# Nanobody variants against a ribonuclease P protein

The starting design was a 122-residue nanobody that lay against the ribonuclease P protein component from Deinococcaceae, using its three CDR loops and one face of its framework. All structures and binding changes described here were computed, not measured.

Target sequence: MTDRHQPSSPSRTRKRSAGLASLTGEREFRQVRKGKTVRTPYFTVRAVHYRPKHREPYRPMTIVGIVVSKKTLKSAVDRNRVRRRVREALRLLELPPCRAMVLPNPAVLSVDFAELQAQLKRAFDKAAP

Starting nanobody: AVQLQASGGGFVQPGGSLRLSCAASGFTRPIWWMGWFRQAPGKEREFVSYIDVDDGTTYYEDSVKGRFTISRDNSKNTVYLQMNSLRAEDTATYYCAAITPDDDYGGQQIYWGQGTQVTVSS

Here is the predicted structure of the unmutated complex.
């Protein structure tokens, strides 16, 4: 008889980051546009409080839209590269609950990934209430 | 009309220096950041340096740190890039950029100047 259940070690921390989801819909973008703004040399973040929808159970979420305009990057390939790079950096971070936009500029394509992560974490911590 | 007028490019030997300037005009929104990107033939445009127009905070891509210095004049509408200890790999078209708020999205918008050529060759 094999013990198929190994107890996992206690988690490294009790800290619980919010789940990560995508910001969608014009109404949500309009609300986030009114939020607190944090600017960095690589991107701008705008964020508002996370509030669950009416009558839904509370579940902390970080809901993020990544907005890249054609005026910032002409190539659709490059816009997709920026979105992917930012999304990967965010996925690995412990972020506060909020609804947010990230508006990157082309420097995101050449900045060191660890630096990008550090700046995103700092910006979200400052922008989220 | 929004304009970013870059100048100061030229030919220089390795180890030499050049100073680029970029003057902004026609902006109706505040400029948050001004800076420089560069593009060598067959390569992607890459970040070089930014300066925060209000408080003067600077940032540099790693390969130019210690050799390039970005600065601004008192009007905050002109930025300079002092390029020292130039190398062959610094050969590129240098583009001035300005970043403003983008009221349509609640974020930022980038504007580009026409490029100025820097050629480092014997």
């Amino acid at each position: 008889m094999t013990d198929r259940h190994q107890p996992s070690s206690p988690s490294r921390t009790r800290k619980r980051s919010a789940g990560l989801a995508s910001l969608t819909g014009e109404r949500e973008f309009r609300q986030v546009r009114k939020g607190k703004t944090v600017r960095t040399p690589y991107f701008t973040v705008r964020a508002v409080h996370y509030r669950p929808k009416h009558r839904e159970p509370y579940r902390p979420m970080t809901i993020v839209g990544i907005v890249v305009s054609k005026k910032t990057l002409k190539s659709a390939v490059d816009r997709n590269r920026v979105r992917r790079r930012v999304r990967e950096a965010l996925r690995l971070l412990e972020l506060p609950p909020c609804r947010a936009m990230v508006l990157p500029n082309p420097a995101v394509l050449s900045v060191d990934f660890a630096e990008l992560q550090a700046q995103l974490k700092r910006a979200f911590d400052k922008a989220a209430p | 009309a929004v304009q970013l007028q870059a100048s100061g490019g030229g030919f220089v030997q390795p180890g030499g220096s050049l100073r680029l300037s970029c003057a902004a005009s026609g902006f109706t929104r505040p400029i948050w950041w001004m800076g420089w990107f560069r593009q060598a033939p067959g390569k992607e445009r890459e970040f070089v340096s930014y300066i925060d127009v209000d408080d003067g905070t600077t940032y540099y891509e790693d390969s130019v740190k210690g050799r390039f210095t970005i600065s601004r004049d008192n009007s905050k509408n002109t930025v300079y890039l002092q390029m020292n200890s130039l190398r062959a790999e610094d050969t590129a078209t240098y583009y001035c950029a300005a970043i403003t708020p983008d009221d349509d999205y609640g974020g930022q918008q980038i504007y580009w100047g026409q490029g100025t050529q820097v050629t480092v060759s014997s």

Numbering is sequential along each chain, not by an antibody scheme. The binder's W32, W33 and Y50 covered the target's R39 to P41 stretch, and its D52 and D54 formed salt bridges with target R39. In CDR3, Q108 hydrogen-bonded to target T44 and the backbone of target L103. Framework residues F37, F47 and W112 met the target helix at P106 and A107, while binder E44 paired with target R81.

Each step was made from, and compared with, the best design so far, called the baseline.

## Step 1. W32Y, G106D and G107Y

The binder was altered by W32Y, G106D and G107Y, and its predicted grip on the target loosened greatly. W32 had rested against target R39, the G106 backbone had hydrogen-bonded to target R46, and G107 had grazed target L103. The variant could not be placed reliably. Replacing adjacent glycines may have crowded or stiffened CDR3, but no single mutation could be blamed.

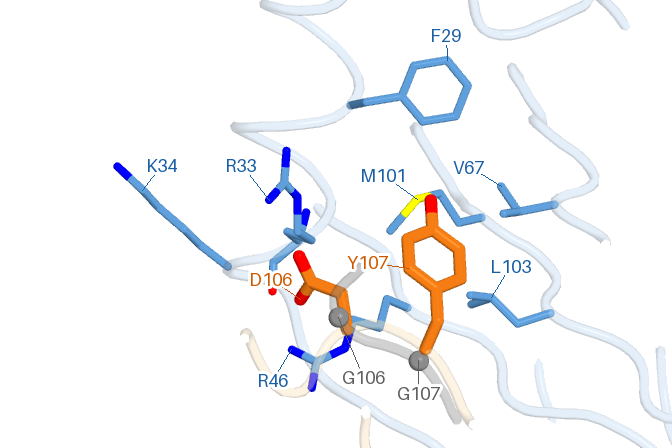
G107Y and G106D, laid onto the earlier pose near target R33, R46 and L103, with old side chains gray, new ones orange and target residues blue. Dashes in these pictures mark polar contacts in a single prediction; the description keeps to bonds found in a majority of the models.

## Step 2. D104E, G106Q and Q108V

The D104E, G106Q and Q108V mutations severely compromised predicted affinity. The backbones of D104 and G106 had hydrogen-bonded to target R33 and R46, respectively, and Q108 to target T44 and L103. Valine's side chain cannot form hydrogen bonds, a plausible cost, but no dependable model of this complex emerged.

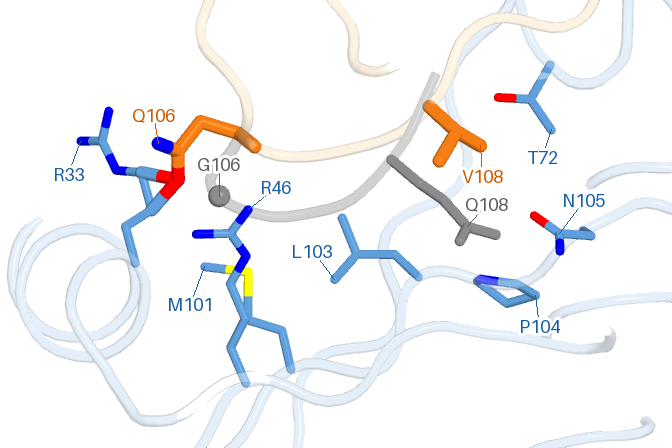
Q108V and G106Q, with target R33, R46, L103 and N105.

## Step 3. Q108Y

Q108Y alone was judged a large loss for predicted binding. Glutamine had lain against target F43 and T44, hydrogen-bonding to T44 and the target's L103 backbone. With tyrosine, the binder's placement became uncertain. A slender amide that both donates and accepts hydrogen bonds probably suited these strands better than a bulky ring. The starting design remained the baseline.

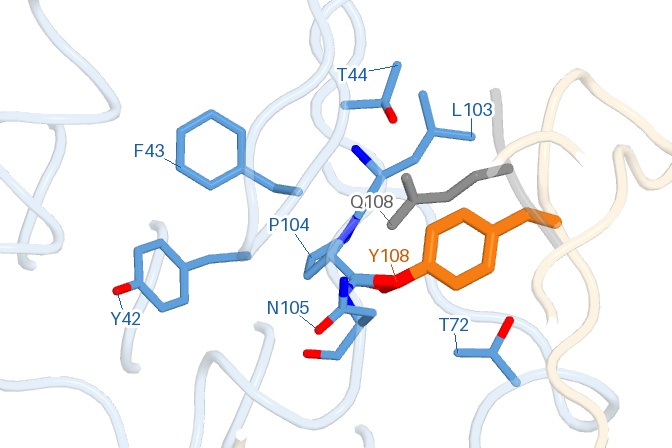
Q108Y, with target F43, T44 and L103.

## Step 4. Y50W

Swapping in Y50W left the nanobody a much stronger predicted binder. In CDR2, tyrosine had contacted target P41, whereas tryptophan also reached target Y42. Binder F47 lost contact with target A107, but target S110 gained packing from binder F37 and backbone hydrogen bonds from binder R45 and F47. Both the larger ring and the resettled framework may have contributed in this background. The variant became the baseline.

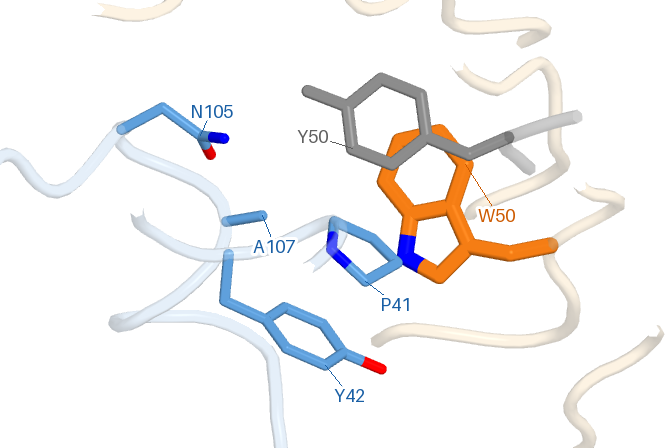
Y50W, with target P41, Y42, N105 and A107.

## Step 5. W50F

Within the binder, the W50F change did not appreciably alter modelled affinity. Phenylalanine kept the contact with target P41 but not with Y42, which binder F47 and Y59 now met instead. The framework contacts with target S110 were partly lost. Compensation by neighbouring rings may explain why the smaller side chain sufficed. The baseline kept W50.

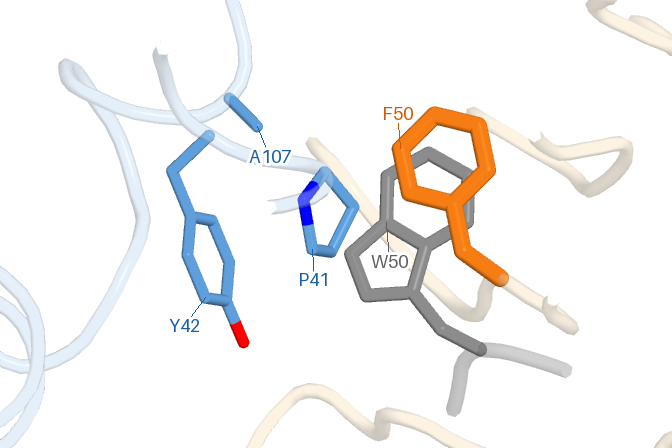
W50F, with target P41, Y42 and A107.

## Step 6. W32R

Predicted affinity after W32R stood below that of the baseline. The CDR1 tryptophan had lain against target R39, and arginine brought a second positive charge close to it. Repulsion was the likely cost. Elsewhere, binder Q108 lost contact with target F43, although binder D102 gained a salt bridge with target K71.

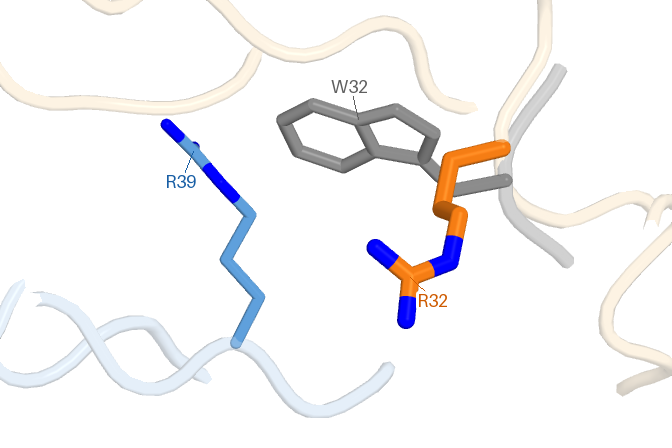
W32R, with target R39.

## Step 7. W50L, Y59I and Y105R

Altering the binder by W50L, Y59I and Y105R loosened its computed grip. L50 only skimmed target P41 and A107, while I59 settled against target P41 and Y42. In CDR3, Y105 had leaned on target R33, whereas R105 made only glancing contacts. Losing aromatic surface or adding positive charge near a target arginine could each have hurt, but the step did not separate them.

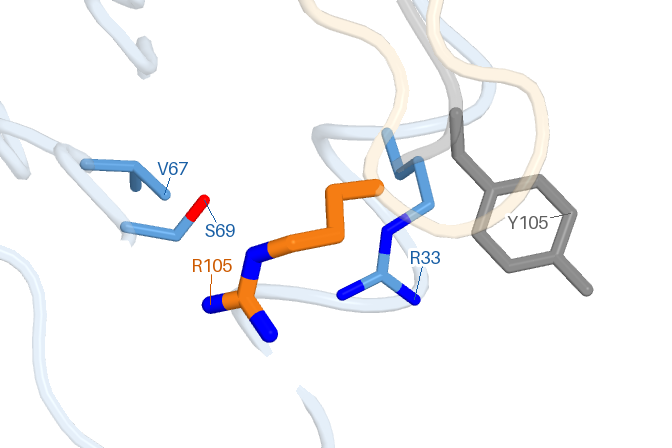
Y105R, with target R33, V67 and S69.

## Step 8. Q109N

The Q109N mutation left predicted affinity essentially intact. This CDR3 glutamine had only brushed target K71 and T72, and the shorter asparagine formed a hydrogen bond to T72. Such a bond may gain little when it merely replaces one with water. The mutation was not carried forward.

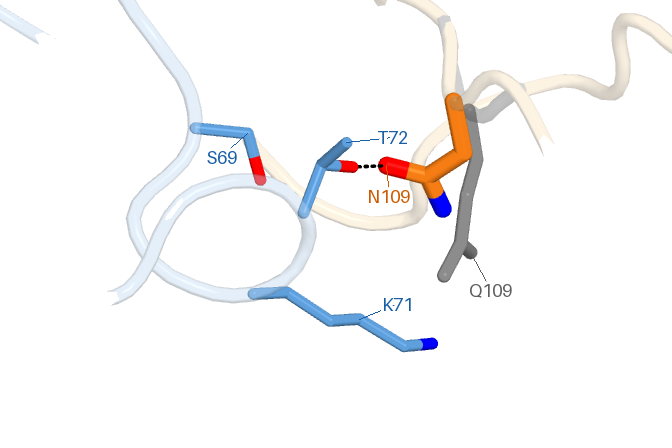
Q109N, with target S69, K71 and T72.

## Step 9. D102S

D102S counted as a gain for predicted binding. The CDR3 aspartate had made marginal contact with target loop residues S69 and T72, and serine retained only a light touch on T72. These contacts did not explain the improvement. D102S joined W50 in the new baseline.

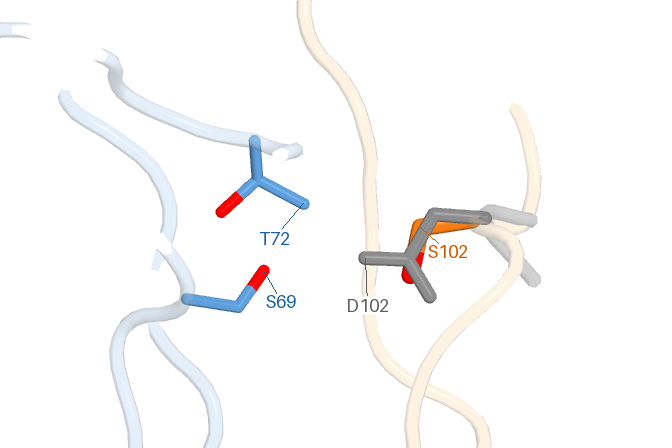
D102S, with target S69 and T72.

## Step 10. W50Y

Swapping in W50Y made the nanobody a much weaker predicted binder. In this baseline, tryptophan had contacted target P41 and Y42 and hydrogen-bonded to Y42. Tyrosine kept P41 but bonded to target N105 instead, and the binder shifted. Its F37 and F47 lost their contacts with target S110, and its D104 lost a hydrogen bond to target S69. As in step 4, position 50 appeared to influence how the framework sat.

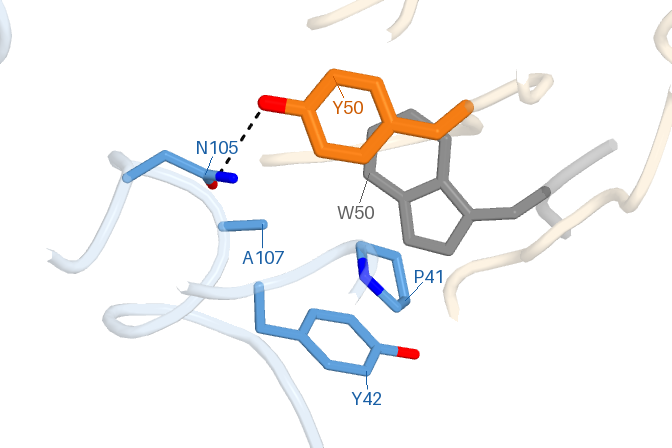
W50Y, with target P41, Y42, N105 and A107.

## Step 11. W32L

The W32L change made no clear difference to modelled affinity. Leucine lay against target R39 as tryptophan had, suggesting that an aromatic ring was unnecessary there. The framework traded some contact with target S110 for contacts with target Y42, R81 and P106. The baseline kept W32.

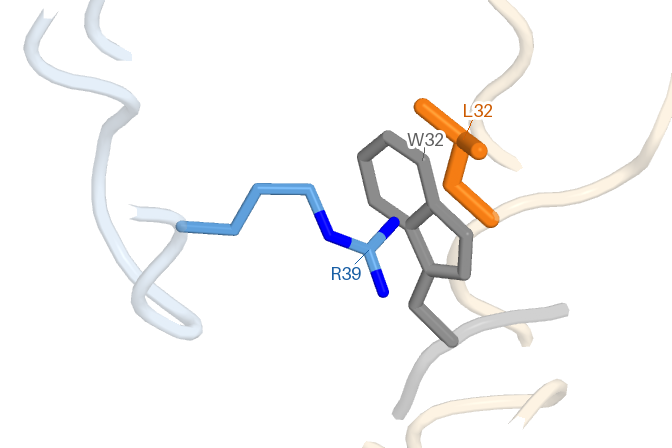
W32L, with target R39.

## Step 12. W33F, W50Y and Q109Y

After W33F, W50Y and Q109Y, computed affinity fell below that of the baseline. F33 preserved the CDR1 contacts with target R39, T40 and P41, but Y50 did not reach target Y42. Y109 met target K71, giving up glutamine's packing and hydrogen bond at target T72. Either loss could have mattered, as could the rearranged framework contacts at target S110.

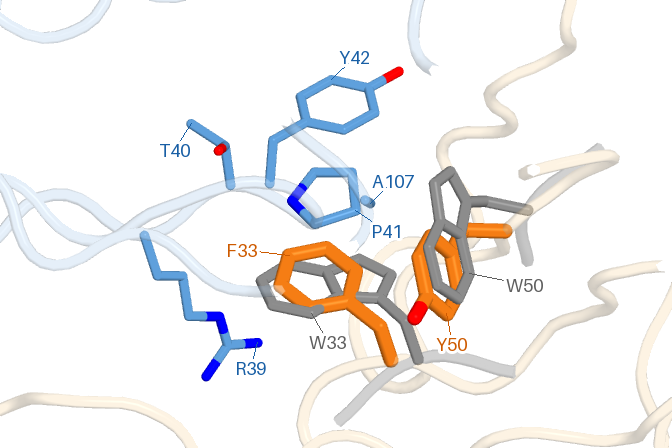
W33F and W50Y, with target R39, T40, P41 and Y42.

## Step 13. W32Y, W33F and Y105D

The binder was altered by W32Y, W33F and Y105D, and its predicted hold slackened. Both CDR1 replacements kept their target partners. Y105 had rested on target R33 and made a backbone hydrogen bond to target R46, whereas D105 made only a backbone hydrogen bond to R33. Losing that ring was a possible cause, though it was not isolated, and framework contacts with target S110 also disappeared.

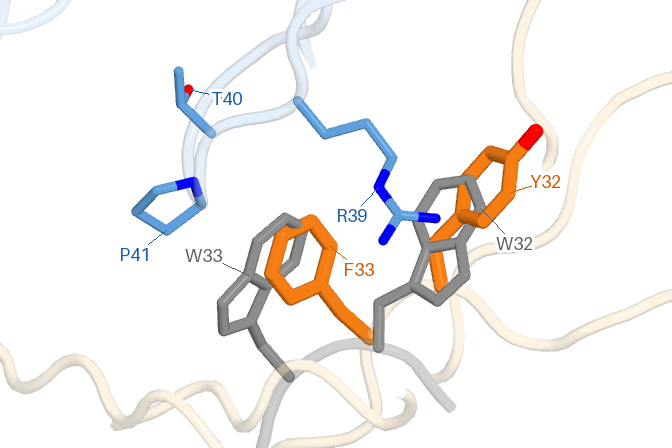
W33F and W32Y, with target R39, T40 and P41.

## Step 14. W32L, W33F and W50Y

Together, the W32L, W33F and W50Y mutations boosted predicted affinity. L32 drew back to a faint contact with target R39, F33 still covered target R39 to P41, and Y50 kept target P41 while losing Y42. Binder F47 picked up target Y42 and A107, and binder E44 paired with target R81, as earlier contacts with target S110 gave way.

Alone, W32L had been neutral and W50Y strongly unfavorable, so these positions appeared to be interdependent. Smaller side chains at both 32 and 33 may have permitted a seating that suited Y50. All three mutations entered the baseline.

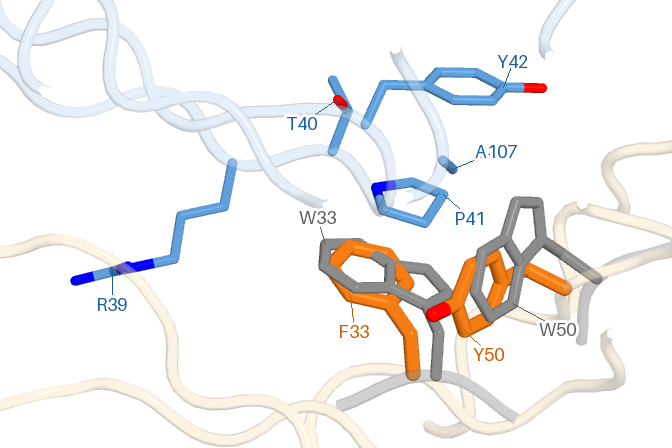
W33F and W50Y, with target R39, P41, Y42 and A107.

## Step 15. G106N

G106N was a non-event for predicted binding. The glycine backbone had hydrogen-bonded to target R39. Asparagine instead rested against target R33, while the backbone of binder Y105 took up a bond to R39, perhaps balancing the exchange. The baseline kept G106.

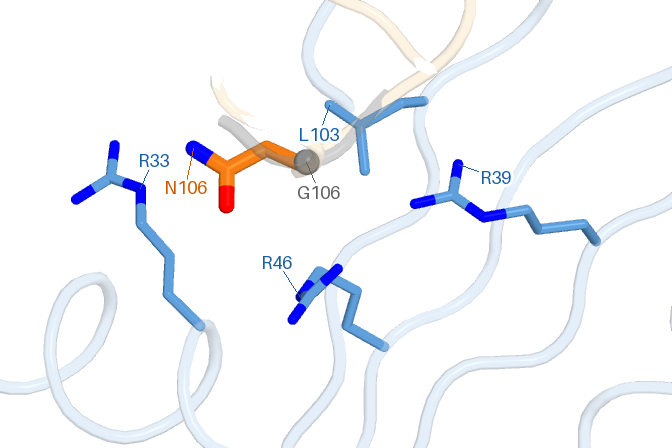
G106N, with target R33, R39, R46 and L103.

## Step 16. Y59M

Swapping in Y59M left the nanobody a weaker predicted binder. Methionine contacted target P41 and Y42, as the CDR2 tyrosine had, but binder F47 lost contact with target V111. A rigid ring may have fitted this proline and tyrosine surface better than a flexible chain. Y59 was retained.

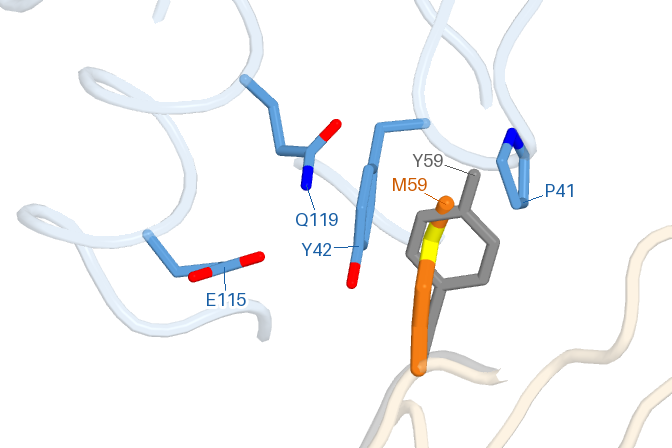
Y59M, with target P41, Y42, E115 and Q119.

## The final design and what the predictions favor

The best design came from step 14 and differed from the start by W32L, W33F and D102S, with position 50 back at tyrosine. Its predicted binding was far better than that of the start, and its interface was modelled with confidence.

Final nanobody: AVQLQASGGGFVQPGGSLRLSCAASGFTRPILFMGWFRQAPGKEREFVSYIDVDDGTTYYEDSVKGRFTISRDNSKNTVYLQMNSLRAEDTATYYCAAITPSDDYGGQQIYWGQGTQVTVSS

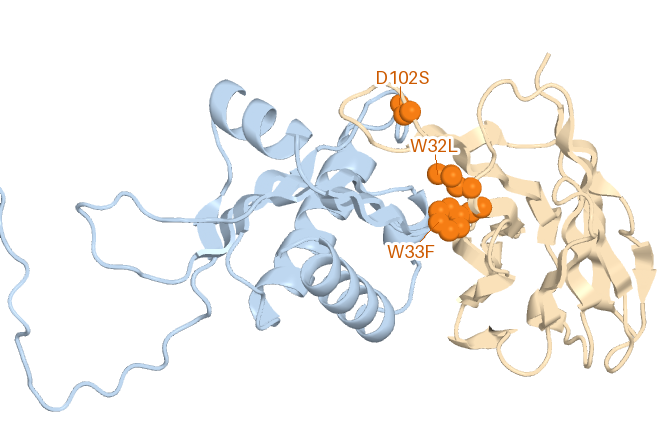
The whole final complex, with the target pale blue, the binder pale orange and side chains that differ from the start as orange spheres.

The predictions favor a binder that covers the target's R39 to Y42 stretch with aromatic side chains, supplied here by F33, F47, Y50 and Y59. Beside this patch, the binder's hydrophobic F37, I110 and W112 covered target P106, and its acidic E44 paired with target R81. Along the target strands, the predictions favor glutamine at binder position 108, which in the final model hydrogen-bonded to target T44 and the T40 backbone. Binder Y105 lay against target V67 and L103, and the backbone of binder residues 105 to 107 bonded to target R46 and R39.

Binder positions 32, 33 and 50 are best chosen together. With tryptophans at 32 and 33, the predictions favor tryptophan or phenylalanine at 50, whereas tyrosine did best alongside both L32 and F33. Serine is favored over aspartate at 102. The predictions argue against a positive charge at 32, tyrosine at 108 and methionine at 59. Replacing Y105 or both glycines at 106 and 107 also looks risky, although those mutations were tried only in combinations.